Nanobody substitutions at a peptide deformylase interface

This site on peptide deformylase, from a Parcubacteria group bacterium, poses a problem of mixed chemistry. Aromatic and aliphatic side chains lie among glutamates and lysines, spread over strands, helices and loops. A binder has to cover the nonpolar surface while accommodating both signs of charge and the polar backbone between them.

Target sequence: MKKILQKENSILRKVAQEVPIKEIGSAKIKKIIKEMTEALANEPEGVALAAPQIGYGLRLFIVAKHKLSQEENPLAGGEFLIFINPKILKTSQKKVFLKEGCLSLTGIYKEIWRKEKALIEAYDENGKKFRRGASGLLAEIIQHEVDHLNGILFIDKK

Starting nanobody (VHH, 123 residues): QVQLQESGGGLVQPGGSLRLSCAASGDISKFDFVGWYRQAPGHQRELVAVKTSDGDAHYTESVKGRFTISRDNARKMVYLQMNSLKPEDTAVYYCNARKYDRKYQFGRKTDYWGQGTQVTVSS

Folding the sequences together gives this model.
Amino acid sequence: MKKILQKENSILRKVAQEVPIKEIGSAKIKKIIKEMTEALANEPEGVALAAPQIGYGLRLFIVAKHKLSQEENPLAGGEFLIFINPKILKTSQKKVFLKEGCLSLTGIYKEIWRKEKALIEAYDENGKKFRRGASGLLAEIIQHEVDHLNGILFIDKK
Amino acid sequence: QVQLQESGGGLVQPGGSLRLSCAASGDISKFDFVGWYRQAPGHQRELVAVKTSDGDAHYTESVKGRFTISRDNARKMVYLQMNSLKPEDTAVYYCNARKYDRKYQFGRKTDYWGQGTQVTVSS
Repeated sequence: MKKILQKENSILRKVAQEVPIKEIGSAKIKKIIKEMTEALANEPEGVALAAPQIGYGLRLFIVAKHKLSQEENPLAGGEFLIFINPKILKTSQKKVFLKEGCLSLTGIYKEIWRKEKALIEAYDENGKKFRRGASGLLAEIIQHEVDHLNGILFIDKK
Repeated sequence: QVQLQESGGGLVQPGGSLRLSCAASGDISKFDFVGWYRQAPGHQRELVAVKTSDGDAHYTESVKGRFTISRDNARKMVYLQMNSLKPEDTAVYYCNARKYDRKYQFGRKTDYWGQGTQVTVSS
């Protein structure tokens, strides 16, 4: 089982590389996704995880569906949402004020402004491109996890 | 558990002022946030102002410089001073207290709400 790296690890400060489109759905990427899902499931308080948090410098994050509200998590699909090569296409002007934590910053919580809504584009585990609008917890997660892929931690925010 | 009751709403002309008050039934010093939200007809409830437990104040952009939030923990009161009121400020204003559970990566929140007080800005 892969360990979740803490804030001192330099990989969390690097900009992650895109997964080549032809490699999406490969045994290599499927294994990484499996390791991520196992690591996240081993954290009772875990909601989402980015690949750099377990040592992979790839633009990939996952979300545990059962941690989302019914409005954010339709009943179809597997146990996890999977976002490969995610891009935030736009965010709302309206912001919300939240208190946020992170699995790589154990015991640290910070008050932070996040955009209320976000539109994300990504590939799923089968290499299919999709777009998804989000609000609430999922919008917060998307912004937090994409920050990880850019070497940004929530403690950097004002 | 806490109960919140707003007062001080009313009808005011553009450019006018109102002071909203929120009385809490219990200790508000242990909440992560106390604040004010508003909801206009046909809109979702939106944040107006929040006061953190360490004393910082934060405002939505449309009210910065015009509204001031304050709290009095000893008297269990939260206030919103609203100056230079505009027709766009017309809404039901709700007092809020929020506490976060630090067990979760993105902290579960528990919100306590008042019943609201109407503010109408009309010429």

Residues are numbered sequentially along each chain, with no antibody numbering scheme. All structures and effects here are computed, and none has been confirmed by experiment. Each step makes one substitution in the template, meaning the best design up to that point, and is judged against it.

In the starting model, the binder's CDR1, CDR2 and framework L47 meet target strands that carry F97, L98, K99, E111 and W113. CDR3 runs past target K99 and Y109 toward the loops around E45 and G101 and the helix that bears L137, E140, I141 and H144.

Step 1. H58L is predicted to be strongly deleterious. The CDR2 histidine rests against target F97 and W113, and with leucine in its place the model finds no reliable binding arrangement. Leucine might seem a natural partner for two aromatic residues, but it has neither the flat ring nor the polar nitrogens of histidine. Hydrophobicity alone appears insufficient here. The template keeps H58.

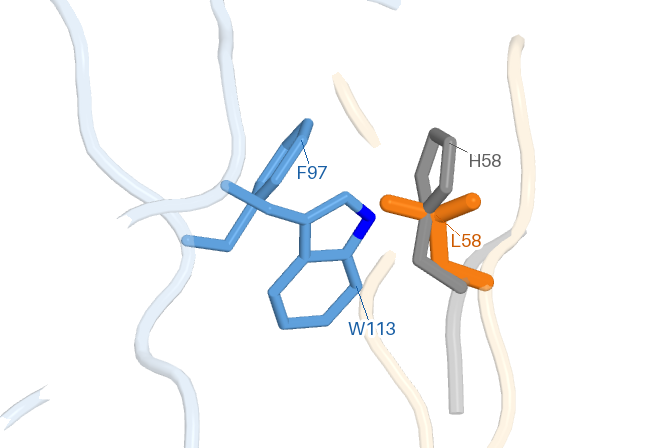
Binder H58L beside target F97 and W113, with the old side chain in gray, the new one in orange and target residues in blue. Dashes in these pictures mark polar contacts in a single prediction; the text counts only contacts that most of the models share.

Step 2. For F106N, the predicted effect is strongly deleterious. This CDR3 phenylalanine sits in a pocket formed by target V47, E100, L137, E140, I141 and H144, and the asparagine variant yields no dependable complex. A short amide probably covers too little of the pocket's nonpolar lining and is costly to remove from water. The substitution is dropped.

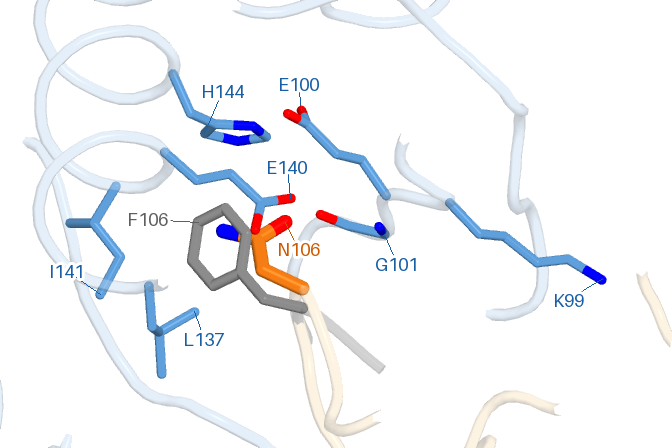
Binder F106N among target E100, L137, E140, I141 and H144.

Step 3. F33L, in CDR1, is predicted to be strongly deleterious. The phenylalanine lies across target F97, L98 and E111, whereas the leucine variant cannot be placed on the target with confidence. Keeping a nonpolar side chain does not preserve the modelled interface in this template, and without a trustworthy structure the cause stays open. F33 remains.

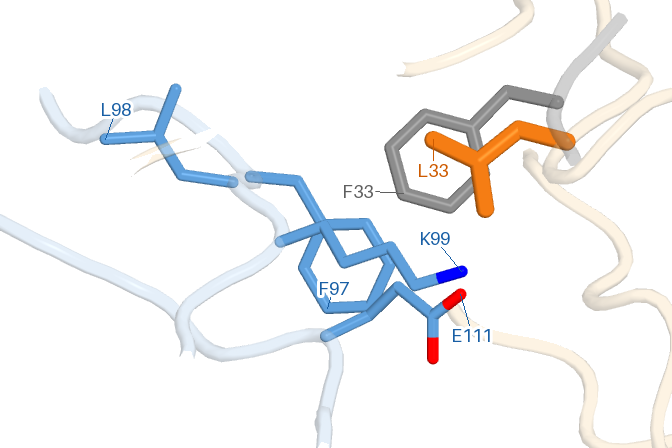
Binder F33L near target F97, L98, K99 and E111.

Step 4. The model predicts H58Y to be deleterious. Tyrosine retains the histidine's contact with target F97 but loses the one with W113, while binder Y104 gains a contact with target K67. The variant holds a binding arrangement, as the leucine variant did not, but its longer ring may fit this spot less well than imidazole. The template is unchanged.

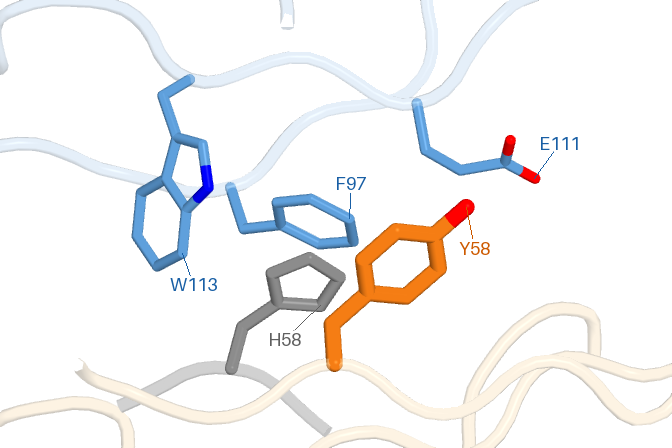
Binder H58Y with target F97, E111 and W113.

Step 5. F33T is predicted to be strongly deleterious. A small, branched, polar residue replaces the ring that touches target F97, L98 and E111, and again no credible complex emerges. The starting design thus accepts neither leucine nor threonine here, although these results do not reveal which property is at fault. Threonine is not kept.

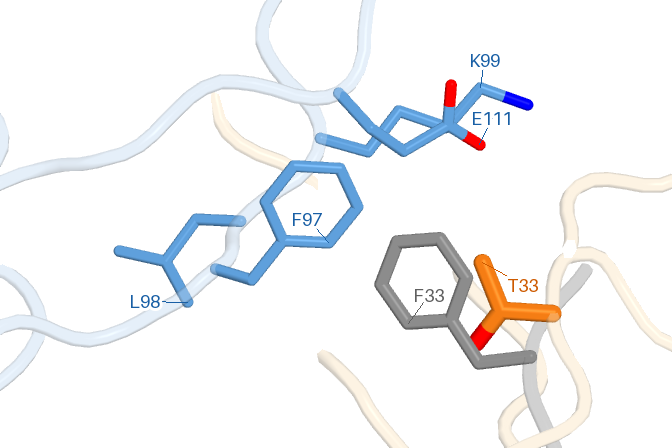
Binder F33T alongside target F97, L98, K99 and E111.

Step 6. The prediction for V50T is strongly deleterious. The CDR2 valine touches target F97, and with threonine the placement of the whole binder becomes uncertain. The two side chains have nearly the same shape, with a hydroxyl standing in for a methyl, which suggests that a polar group is poorly tolerated next to this ring. V50 stays.

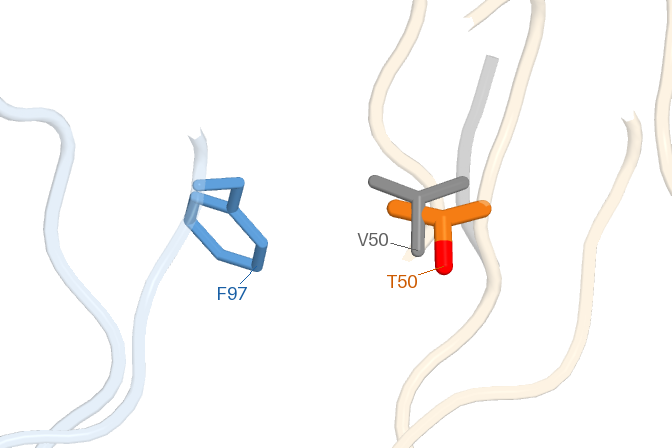
Binder V50T next to target F97.

Step 7. F106L is predicted to be neutral. Leucine keeps the phenylalanine's contacts with target V47, E100, E140, I141 and H144 but no longer reaches L137, and binder Y104 picks up target K67. Set beside the asparagine result, this suggests that nonpolar bulk supplies much of what the pocket needs in this template. With no gain, F106 is retained.

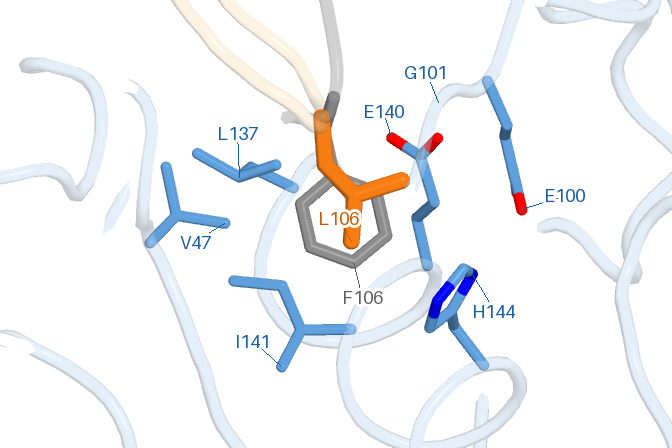
Binder F106L among target V47, E100, L137, E140, I141 and H144.

Step 8. R102E, a charge reversal in CDR3, is predicted to be beneficial. The arginine places a positive charge close to target K99, and glutamate forms a salt bridge with that same lysine. Side-chain contact with target Y109 persists, though the backbone hydrogen bond to it is absent from this model. Turning repulsion into attraction is the likely source of the gain. R102E enters the template.

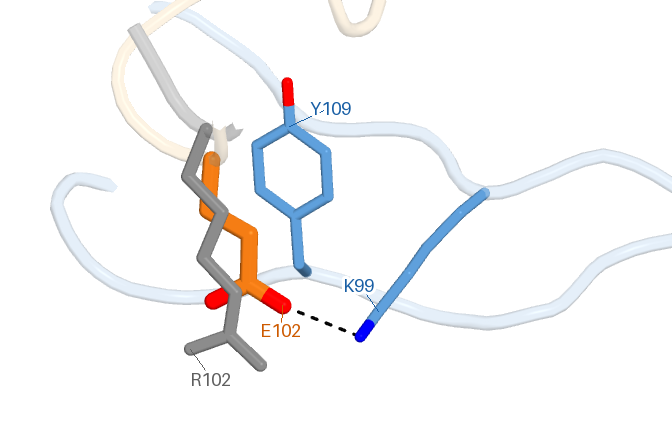
Binder R102E with target K99 and Y109.

Step 9. The effect of Q105T is predicted to be neutral. Both residues make backbone-to-backbone hydrogen bonds with target E45 and G101, and both touch C102 and L103. Threonine gives up the glutamine's hydrogen bonds to the backbone of target V47 and A48, along with its packing against V47, and instead bonds to the E45 backbone and touches G101. Binder K103 also loses contact with target E45. The shared main-chain bonds may explain why this CDR3 position tolerates the exchange. The template keeps Q105.

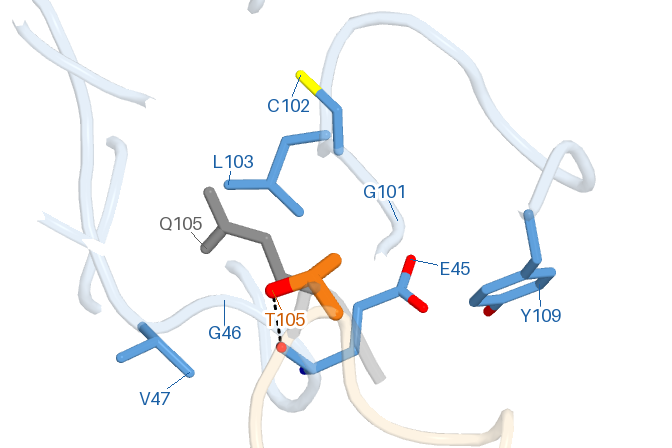
Binder Q105T near target E45, V47, G101, C102 and L103.

Step 10. H58T is predicted to be deleterious. Threonine still touches target F97 and W113, as histidine does, and the contact that disappears is between binder T52 and target E111. The smaller side chain may let CDR2 settle differently, but the contacts offer no firm explanation. Histidine outperforms leucine, tyrosine and threonine, and it stays.

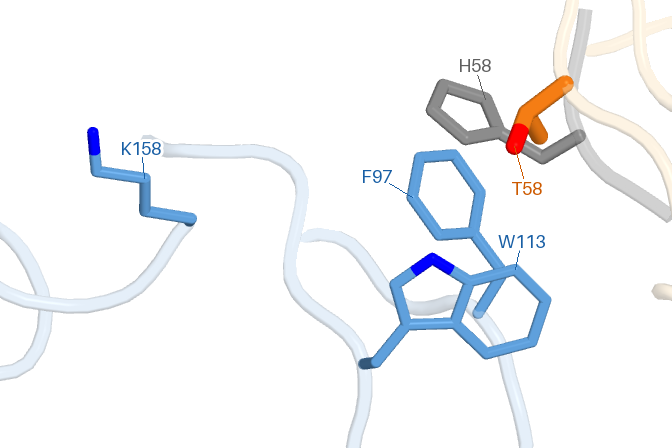
Binder H58T with target F97, W113 and K158.

Step 11. Y104E comes out as neutral in the prediction. The CDR3 tyrosine leans on target E45, whereas glutamate forms a salt bridge with target K67 and a backbone hydrogen bond to Y109. Meanwhile binder D32 loses its packing against target K99. The gains and losses may cancel, so a new salt bridge does not guarantee an improvement. Y104 is retained.

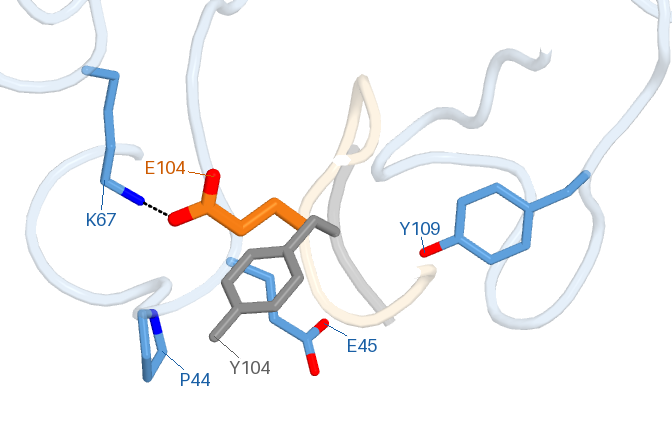
Binder Y104E near target P44, E45, K67 and Y109.

Step 12. G107P is predicted to be beneficial. The CDR3 glycine only grazes target K99, while the proline ring nestles against K99, E100 and Y109. Elsewhere, binder R98 and R108 gain hydrogen bonds to the backbone of target F97 and K67, respectively, and binder E102 now presses against target K99. Packing is lost between binder D32 and target K99, binder T52 and target F97, and binder H58 and target W113. Proline plausibly helps both by filling space and by restricting the loop next to binder F106. The template now carries R102E+G107P.

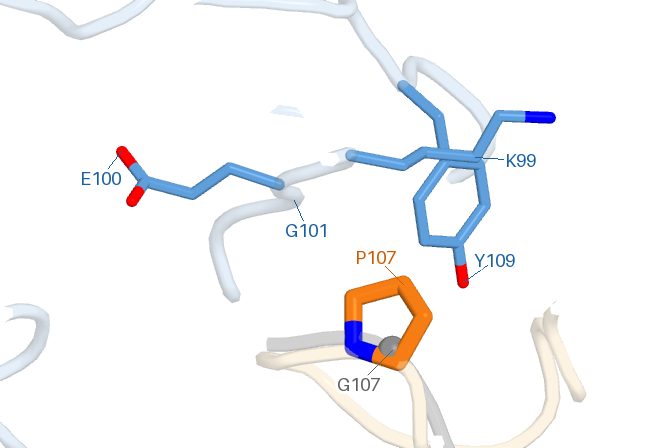
Binder G107P with target K99, E100, G101 and Y109.

Step 13. Y59W, in CDR2, is predicted to be neutral. Tyrosine and tryptophan each make only marginal contact with target W113. The position seems too peripheral for a larger ring to add useful surface, and the template keeps its tyrosine.

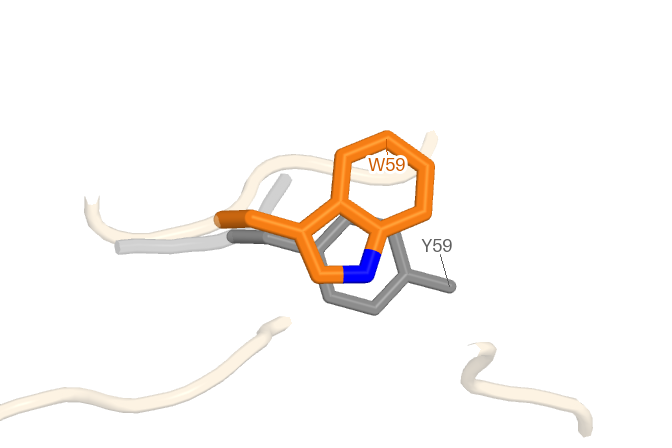
Binder Y59W, with no target residue close enough to be drawn.

Step 14. The model predicts F33S to be beneficial. Serine gives up the ring's contacts with target F97 and L98 and merely brushes E111. In the same model, binder Y100 gains contact with target E111 and binder K109 with target L98, while binder Q105 loses target C102. Removing the ring may let CDR3 close over that surface. Leucine and threonine were tested before R102E+G107P, so their opposite outcome could reflect the template, the side chain or both, and smaller cannot be assumed to be better. The template becomes F33S+R102E+G107P.

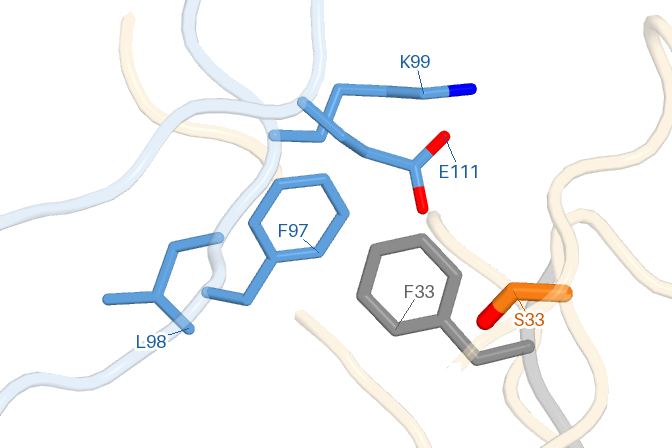
Binder F33S near target F97, L98, K99 and E111.

Step 15. F106L, applied to this template, is predicted to be deleterious. Leucine holds the contacts with target E100, L137, E140, I141 and H144, this time losing V47. Binder Y104 gains target V47 and binder Q105 regains target C102, without making up the difference. In both leucine models, one part of the pocket goes untouched. That shortfall, neutral in step 7, may matter more once the surrounding interface has changed. F106 stays.

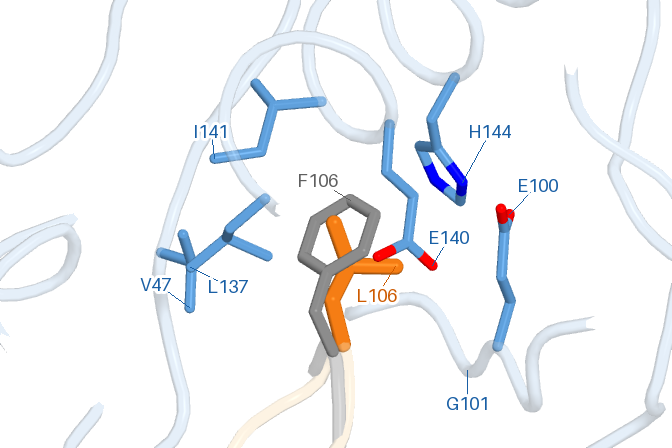
Binder F106L in the updated template, with target V47, E100, L137, E140, I141 and H144.

Step 16. Y100N is predicted to be deleterious. This CDR3 tyrosine spans target L98, K99 and E111 and hydrogen-bonds to the K99 backbone. Asparagine keeps only the packing against K99. Although it can form hydrogen bonds, it is probably too short to reproduce either the tyrosine's bond or its coverage of the strands. The substitution is dropped.

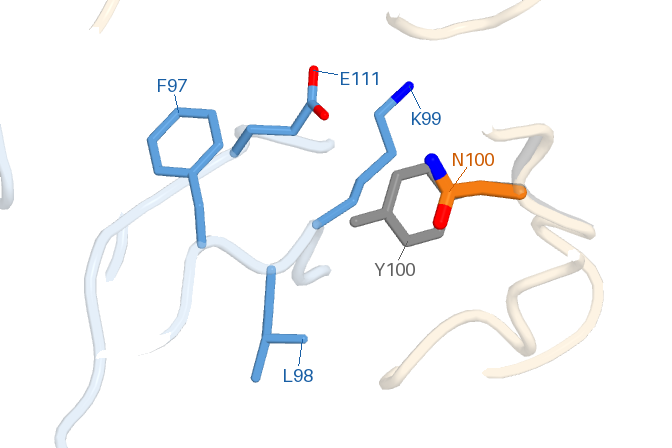
Binder Y100N beside target F97, L98, K99 and E111.

Step 17. For V50F, the model predicts a strongly deleterious effect. Phenylalanine keeps the valine's contact with target F97 and adds W113, but binder Y100 loses target E111 and binder K109 loses target L98. These are the contacts that appeared with F33S, so the larger ring may wedge the surfaces apart. Together with V50T, this points to a position that needs to be both compact and nonpolar. The template keeps V50.

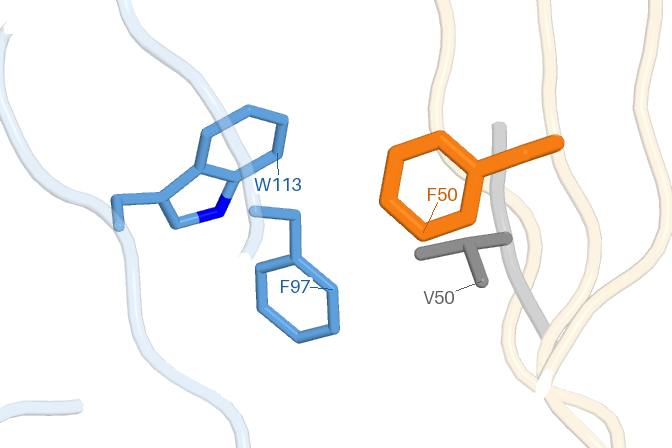
Binder V50F with target F97 and W113.

Step 18. Y100S is predicted to be strongly deleterious. Like asparagine, serine touches only target K99, forfeiting L98, E111 and the hydrogen bond to the K99 backbone. Binder R45 also loses its backbone hydrogen bond to target K94. New packing between binder D32 and target K99 and a backbone hydrogen bond from binder Y104 to target Y109 do not compensate. The larger penalty for the smaller residue is consistent with a need for the tyrosine's reach and surface. Y100 remains.

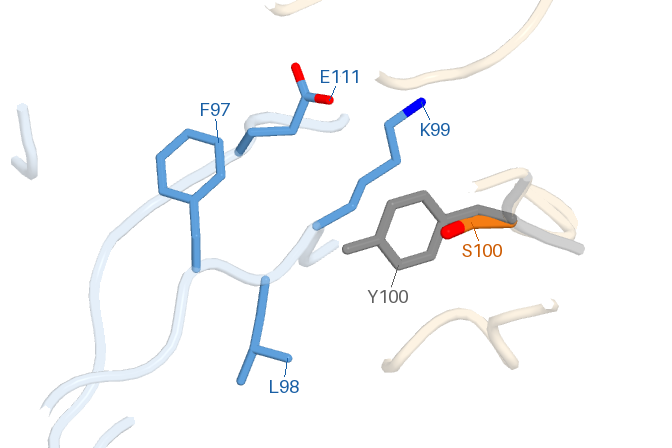
Binder Y100S beside target F97, L98, K99 and E111.

The best design is F33S+R102E+G107P, the template from step 14. It is predicted to be a large improvement on the start, and its interface is modelled with confidence.

Final sequence: QVQLQESGGGLVQPGGSLRLSCAASGDISKFDSVGWYRQAPGHQRELVAVKTSDGDAHYTESVKGRFTISRDNARKMVYLQMNSLKPEDTAVYYCNARKYDEKYQFPRKTDYWGQGTQVTVSS

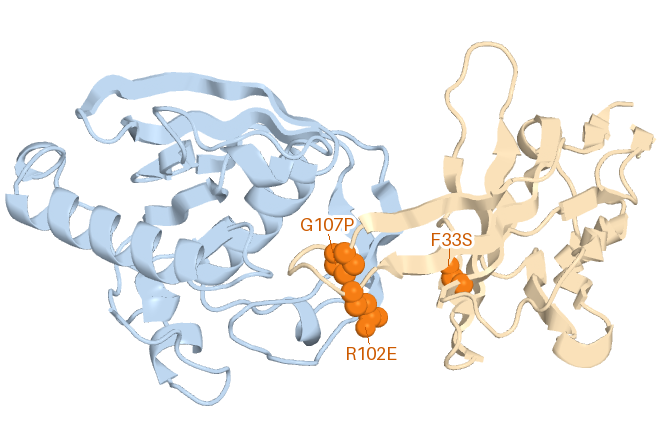
The whole final complex, with the target in pale blue, the binder in pale orange and the side chains that differ from the start as orange spheres.

The predictions favor a binder whose CDR3 carries much of the interface. The pocket bounded by target V47, L137, I141 and H144 prefers a large nonpolar side chain at binder position 106, with phenylalanine the most dependable of those tried. Binder 105 pairs its backbone with target E45 and G101 and accepts glutamine or threonine, while proline at binder 107 adds contact with target K99, E100 and Y109. Target K99 favors acidic neighbors, forming salt bridges with binder D32 and E102, and its backbone and the adjoining strand surface suit tyrosine at binder 100.

Around target F97, the models favor valine at binder 50 and histidine at 58. Serine at binder 33 is favored in the presence of R102E+G107P and is untested without them. The features to avoid are a positive charge at binder 102, a small polar residue at 100 or 106, and either polarity or extra bulk at 50. The substitutions tried at binder 59 and 104 bring no predicted gain. Results at 33 and 106 suggest that a preference seen in one template should be checked again when the interface changes.